Scientist: The target is a peptidylprolyl isomerase from leotiomyceta: MATQLNKKLNQAGNGTDFPKAGDTITMAYTGWLHEPSKADADFKGNQFDSSVGRGDFQTRIGVGQVIQGWDQLVPQMSLGEKATLTIPGNLAYGDRGYPGLIPKNATLIFDVHLKAINNKKA

The starting nanobody is: QLQLVESGGGLVQAGGSLRLSCTASGSTSVMGWFRQGPGKEREFVAVIYILTGRTYYVDSVKGRFTISRDNAKNTLYLQMNSLKSEDTAVYYCAAGEILQVDFRYWGKGTRVTVSS

Computed backbone of the complex, before any changes:
Amino acid sequence: MATQLNKKLNQAGNGTDFPKAGDTITMAYTGWLHEPSKADADFKGNQFDSSVGRGDFQTRIGVGQVIQGWDQLVPQMSLGEKATLTIPGNLAYGDRGYPGLIPKNATLIFDVHLKAINNKKA
Amino acid sequence: QLQLVESGGGLVQAGGSLRLSCTASGSTSVMGWFRQGPGKEREFVAVIYILTGRTYYVDSVKGRFTISRDNAKNTLYLQMNSLKSEDTAVYYCAAGEILQVDFRYWGKGTRVTVSS
């Protein structure tokens, strides 16, 4: 049973403003490797990245500048939403991984908070 | 807009050492070194992941080169020991985000020449 691309809503956004392809989004996030034995912690294994302490992350969305799982799930978030994303390896870093950090075909877990779409802030 | 400025390149005899520095105007989740030798494509040398401190090296430099970072100064280092003529290249500092598919920020490079 392969892990499927999924967004779990943690806190609703405004329900009206959703990113479109090419929009610049501002996101606070933390990322973990998926750990099957940690169901009681949303499968969060070893943490590999976070925006906390560095400032919020800005990127164009829907245009291939970030991993494909973000390009598919973030447009489904409304402004202000907090969610947990599950991104299977083929929509993340694939069979190459990210050397020394993310294994081949690793599923990733992200907590995310969509703080802005272009100039519109949550 | 993040700016990267490399320094520390120069002429060194084989077997010698050099330390390269790269001063960054801000912080990103990953930083690394690349190099381009005469007539060659730019190639990966080493990377450091800022949150975890984990490092990764191309095989040809393992045991000879050490990447490190001074977080207080936003400065990336490459300590190069036991230099070989094949290490002759322009060395580039790069920075970006792990989530992004490419490194977004590049320095202008610093030249390292290793003479026999």

Colleague: All structures and binding outcomes here are computed predictions, not measurements.

Scientist: Numbering each chain sequentially, what happens with the binder mutations Leu99 to Arg and Gln100 to Gly?

Colleague: Predicted affinity is far lower, and no reliable bound arrangement emerges. Leu99 normally sits among the target's Tyr29, Phe57, Ile67, Trp70 and Phe110, while Gln100 rests against Phe57. Arginine probably suits that hydrophobic pocket poorly, and glycine may loosen the loop, but their effects cannot be separated. The start remains the parent.

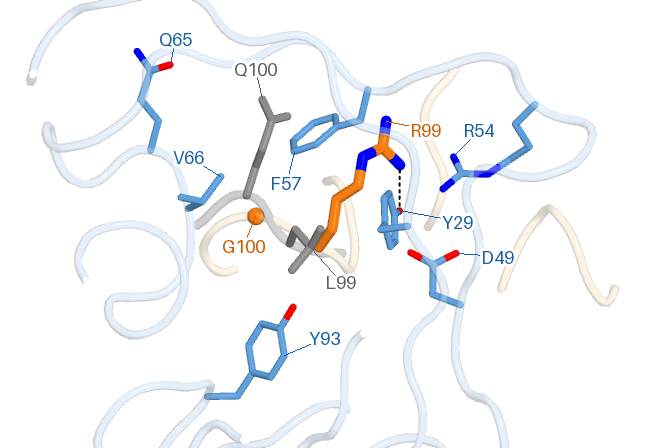
Leu99 to Arg and Gln100 to Gly, with old side chains gray, new ones orange, and target residues including Tyr29 and Phe57 blue. Throughout, dashed lines are the polar contacts of just the one model drawn; the text goes by what most predictions agree on, which may be fewer bonds.

Scientist: What about binder Ile98 to Val?

Colleague: It is inferior by the score and is dropped. Both residues touch the target's Phe48, Asp49, Tyr98 and Leu101, and hydrogen bond through their backbone to its Tyr93. Valine is one carbon smaller, so it may fill the same space less snugly.

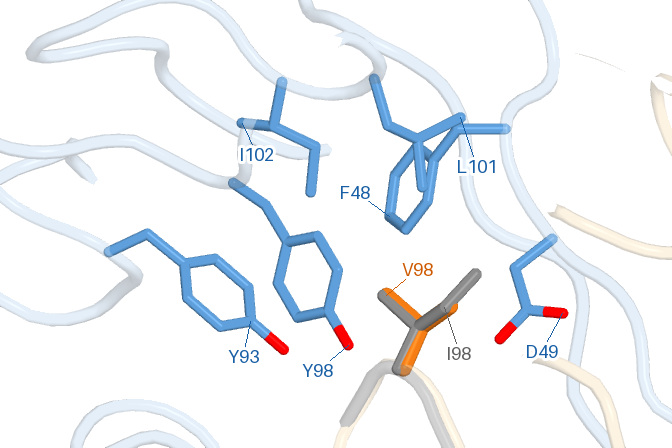
Ile98 to Val among target Phe48, Asp49, Tyr98 and Leu101.

Scientist: And Tyr49 to Phe in the binder?

Colleague: The calculation favors it, so it becomes the parent. The ring stays against the target's loop residues Tyr98 and Leu101. It gives up contact with target Pro99, including a hydrogen bond to that backbone, and meets Gly100 instead. Losing the hydroxyl may let the ring settle more comfortably.

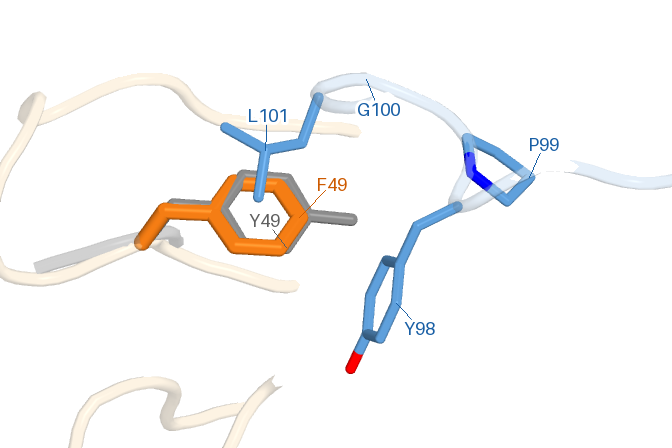
Tyr49 to Phe beside target Tyr98, Pro99, Gly100 and Leu101.

Scientist: With Phe49 in place, how does binder Tyr56 to Glu fare?

Colleague: It is strongly disfavored by the calculation. Tyr56 lies against the target's Pro99 and Gly100, whereas the glutamate design cannot be placed with confidence. A flexible, charged side chain is probably a poor substitute for a flat ring on that loop, and Tyr56 stays.

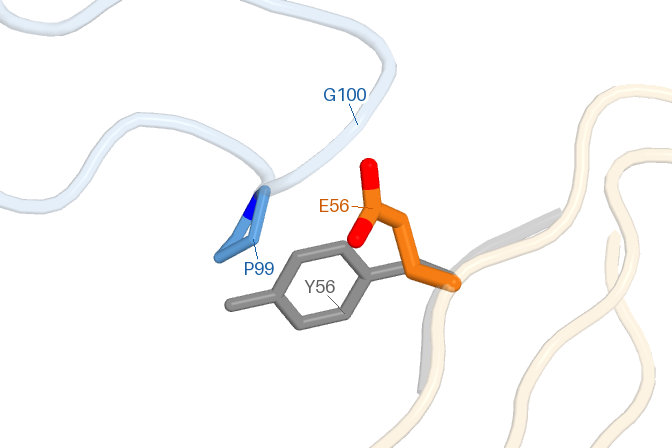
Tyr56 to Glu next to target Pro99 and Gly100.

Scientist: What does binder Leu99 to Val do?

Colleague: Predicted affinity is about the same. Valine loses the packing against target Tyr29 and Ile67, but still reaches Phe57, Trp70 and Phe110 and keeps the backbone hydrogen bonds to Ile67 and Tyr93. Elsewhere, binder Ser29 gains a hydrogen bond to target Asp49, while binder Glu97 comes close to that same negative charge. These changes may offset one another. The parent keeps leucine.

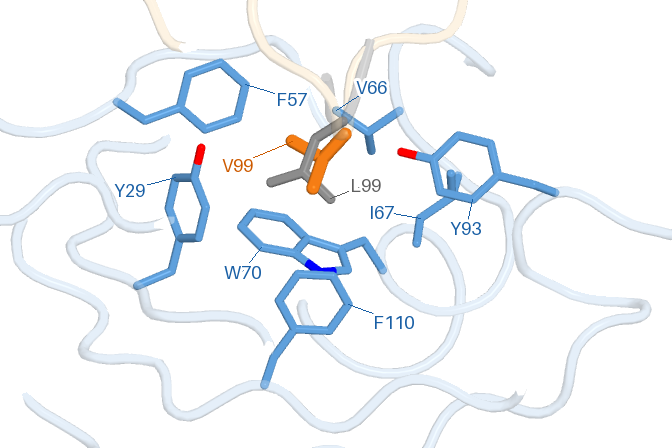
Leu99 to Val among target Tyr29, Phe57, Ile67, Trp70 and Phe110.

Scientist: How about binder Ile98 to Asn?

Colleague: That design is far inferior by the score and is set aside. Isoleucine's contacts with target Phe48, Tyr98 and Leu101 give way to an uncertain placement. Asparagine is similar in size but polar, and burying its amide among those side chains is probably costly.

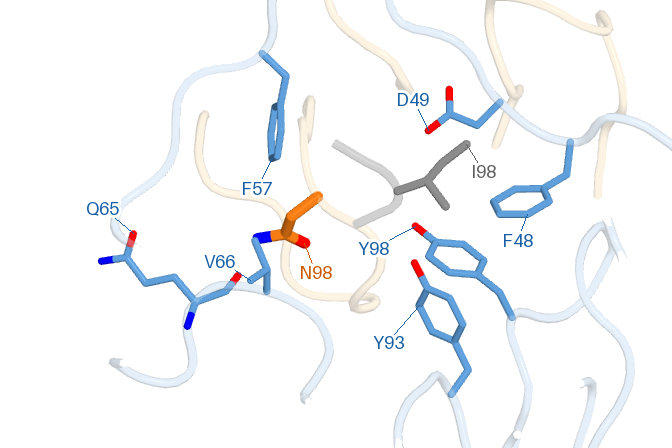
Ile98 to Asn, laid onto the parent's pose, with target Phe48, Asp49, Tyr93 and Tyr98.

Scientist: And binder Tyr56 to Leu?

Colleague: Predicted affinity is much lower, with no dependable complex to inspect, so tyrosine stays. Since both leucine and glutamate fall short, hydrophobicity alone seems insufficient against the target's Pro99 and Gly100. Aromatic rings often stack well on proline, which may be what matters here.

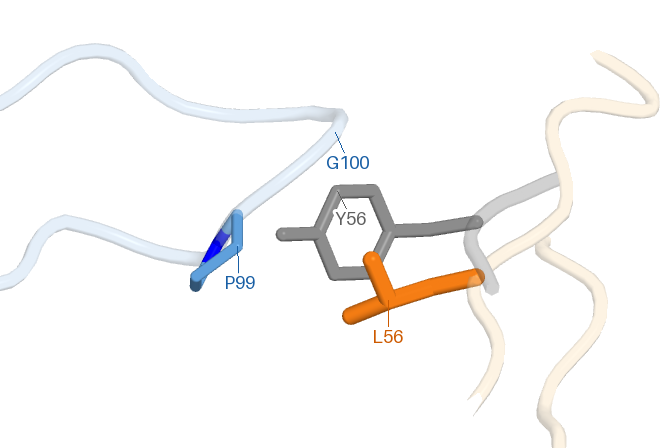
Tyr56 to Leu beside target Pro99 and Gly100.

Scientist: What comes of binder Ile98 to Pro?

Colleague: The calculation strongly disfavors it and finds no convincing way for it to dock. The parent's Ile98, which is retained, combines side-chain packing with a backbone hydrogen bond to target Tyr93. Proline restricts the backbone and has no amide hydrogen, so it could disturb both.

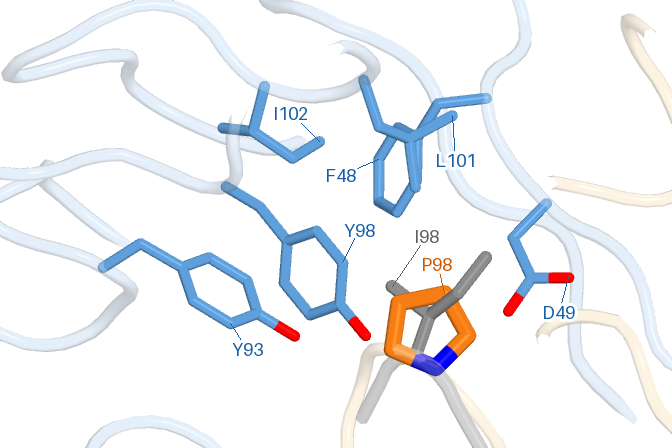
Ile98 to Pro near target Phe48, Tyr93, Tyr98 and Leu101.

Scientist: Suppose the binder has Ile98 to Pro together with Val101 to Pro?

Colleague: The pair is far inferior to the parent by the score and is discarded. Val101 ordinarily touches target Gln65 and shares a backbone hydrogen bond with it, but this design's position is unresolved. Proline at 101 might disrupt that pairing, although Pro98 alone already causes a large predicted loss.

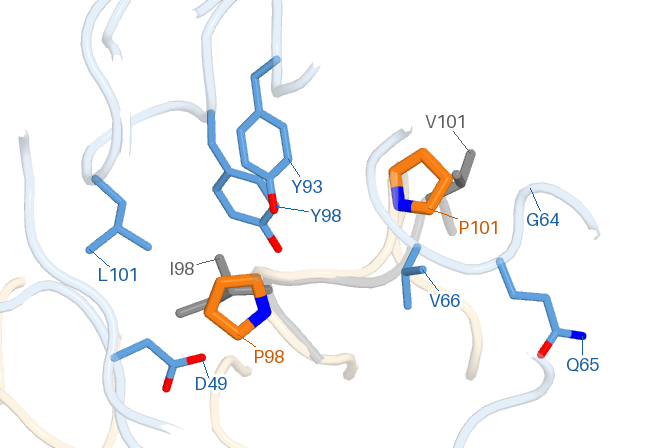
Ile98 to Pro and Val101 to Pro with target Gln65, Val66, Tyr93 and Tyr98.

Scientist: What about binder Leu51 to Asp with Ile98 to Val?

Colleague: Predicted affinity is far lower, and neither is kept. Leu51 rests on the target's Gln47 and Asp49. Aspartate forms a salt bridge with target Arg54, but loses that packing and puts a negative charge near Asp49. Val98 keeps most of isoleucine's contacts but misses target Phe48. Valine alone costs less in the starting design, which suggests that Asp51 adds to the penalty.

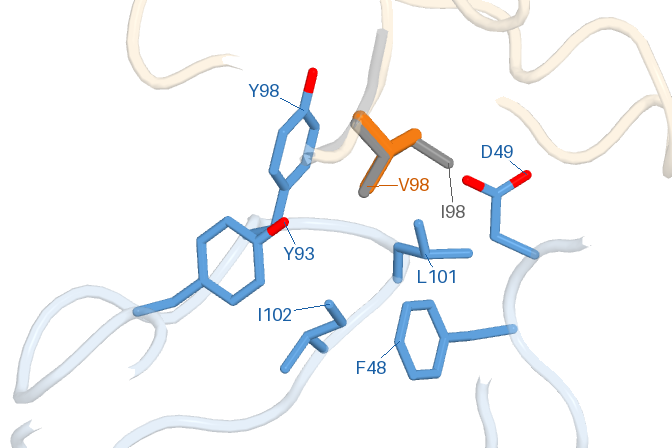
The Ile98 to Val mutation of this pair, with target Phe48, Asp49, Tyr98 and Leu101.

Scientist: How does binder Arg104 to Lys compare?

Colleague: It is about level by the score. Neither side chain makes a lasting contact with the target, and both are positive, so the interface probably notices little. The parent is unchanged.

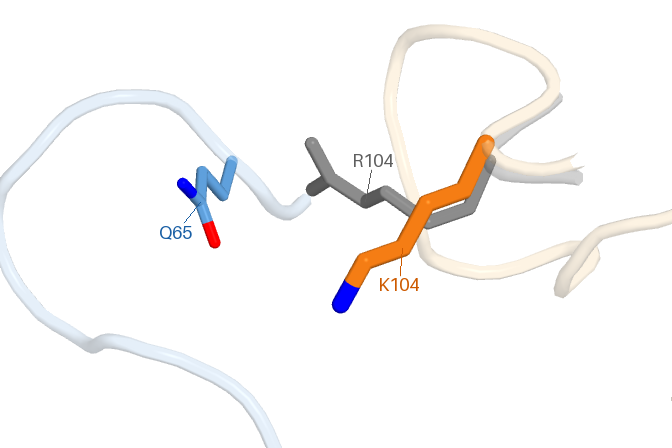
Arg104 to Lys, shown with target Gln65.

Scientist: And binder Gln100 to Glu?

Colleague: Predicted affinity is higher, and Glu100 joins Phe49 in the parent. Glutamine touches target Phe57 and hydrogen bonds to Thr59. Glutamate keeps both interactions and adds packing and a hydrogen bond with target Gln65, perhaps because its carboxylate accepts hydrogen bonds well from both neighbors. Meanwhile, binder Arg104 gains a hydrogen bond to the backbone of target Gln58, and binder Arg54 loses one to that of target Gly100.

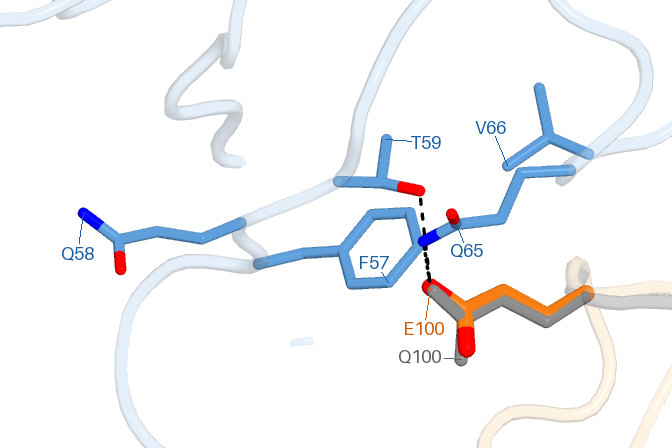
Gln100 to Glu beside target Phe57, Thr59 and Gln65.

Scientist: What happens with binder Phe49 to Trp?

Colleague: It is heavily disfavored by the calculation, so Phe49 stays. Tryptophan touches the same target residues, Tyr98, Gly100 and Leu101, while binder Glu100 loses its packing against target Gln65. The larger ring may shift the binder, but the contacts do not explain so large a drop.

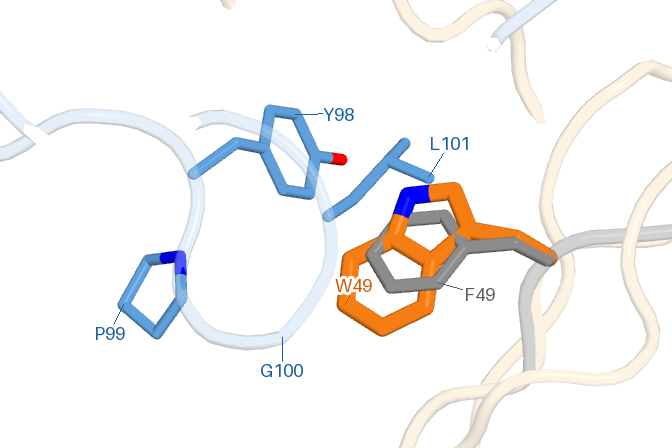
Phe49 to Trp against target Tyr98, Gly100 and Leu101.

Scientist: What about binder Arg104 to Gln?

Colleague: The calculation has no clear preference, and the parent stands. Arginine's hydrogen bond to target Gln58 disappears, and glutamine only grazes target Gln65. Binder Arg54 regains its bond to target Gly100, so either that compensates or the Gln58 bond contributes little.

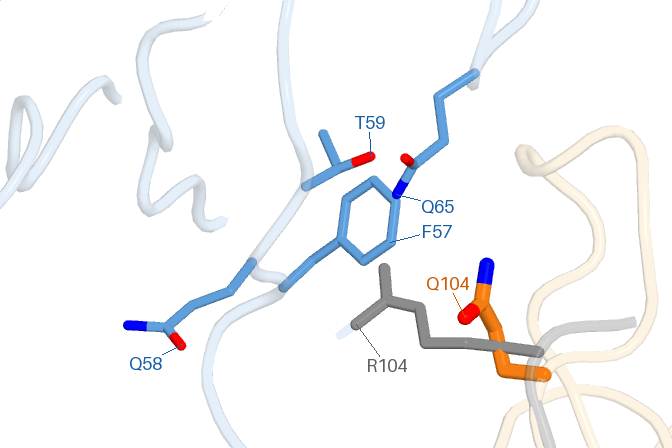
Arg104 to Gln near target Gln58 and Gln65.

Scientist: And Leu51 to Glu in the binder?

Colleague: Predicted affinity is lower, so leucine remains. Glutamate still touches target Asp49 but loses Gln47. As with aspartate at this position, reduced packing and an acidic group near the target's Asp49 are plausible causes.

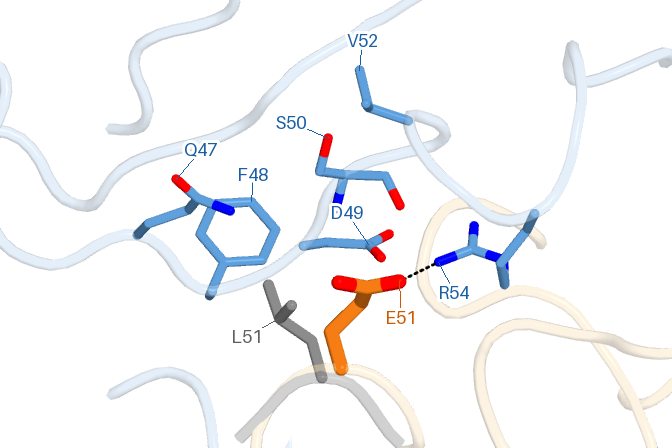
Leu51 to Glu beside target Gln47, Asp49 and Arg54.

Scientist: How do binder Thr28 to Lys and Arg104 to Trp fare together?

Colleague: This design is superior by the score, and both mutations enter the parent. Position 28 only brushes target Arg54 before and after. Trp104 gives up the bond to target Gln58 and makes marginal contact with target Tyr98. Elsewhere, binder Arg54 recovers its hydrogen bond to target Gly100, and binder Val101 gains contact with target Val66. The benefit may be indirect, and neither mutation can be credited alone.

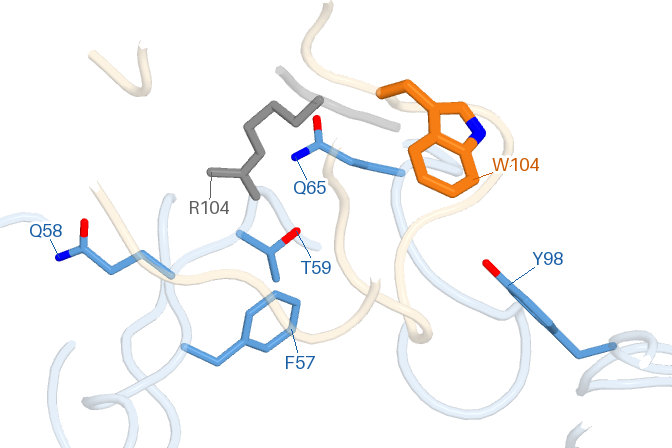
The Arg104 to Trp mutation of this pair, with target Gln58, Gln65 and Tyr98.

Scientist: What about binder Leu99 to Tyr with Val101 to Leu?

Colleague: Predicted affinity is far lower, and both are dropped. Tyr99 gains hydrogen bonds to target Tyr29 and, through its backbone, Tyr93, but loses packing against Ile67 and Phe110. Leu101 keeps valine's contacts with target Gln65 and Val66 and also reaches Ile67. Binder Glu97 approaches the like charge of target Asp49, and binder Glu100 loses packing against Gln65. Tyrosine may be too bulky or polar for the pocket, though Leu101 could share the blame.

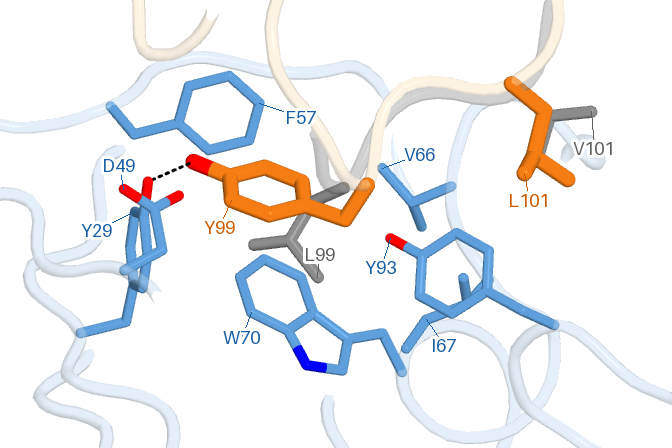
Leu99 to Tyr and Val101 to Leu among target Tyr29, Phe57, Val66, Ile67 and Trp70.

Scientist: Which design ranks highest overall?

Colleague: The one carrying Thr28 to Lys, Tyr49 to Phe, Gln100 to Glu and Arg104 to Trp. It is far superior to the start by the score, and its interface is predicted with confidence.

Its sequence is: QLQLVESGGGLVQAGGSLRLSCTASGSKSVMGWFRQGPGKEREFVAVIFILTGRTYYVDSVKGRFTISRDNAKNTLYLQMNSLKSEDTAVYYCAAGEILEVDFWYWGKGTRVTVSS

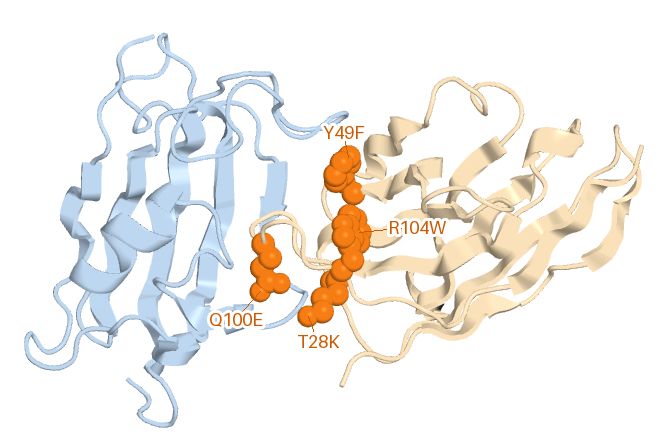
The final complex, with the target pale blue, the binder pale orange and side chains that differ from the start as orange spheres.

Scientist: So what does this target want from a binder?

Colleague: The predictions favor an interface built around binder residues 97 to 101. Glu97 forms a salt bridge with target Arg54. Position 98 prefers isoleucine to valine, asparagine or proline. Position 99 suits an aliphatic side chain, leucine or valine, in the pocket lined by target Phe57, Trp70 and Phe110. Glutamate at 100 reaches target Thr59 and Gln65, and Val101 pairs with the backbone of that glutamine.

Against the target's loop from Tyr98 to Leu101, the calculation favors binder Phe49 and Tyr56, and beside target Asp49 it favors binder Leu51. Binder position 104 tolerates several side chains, with Trp104 and Lys28 supported only as a pair.

In the binder, the predictions argue against acidic residues at 51, tryptophan at 49 and losing the ring at 56. Arginine or tyrosine at 99, glycine at 100, and proline or leucine at 101 also look risky, though each appears only alongside another mutation.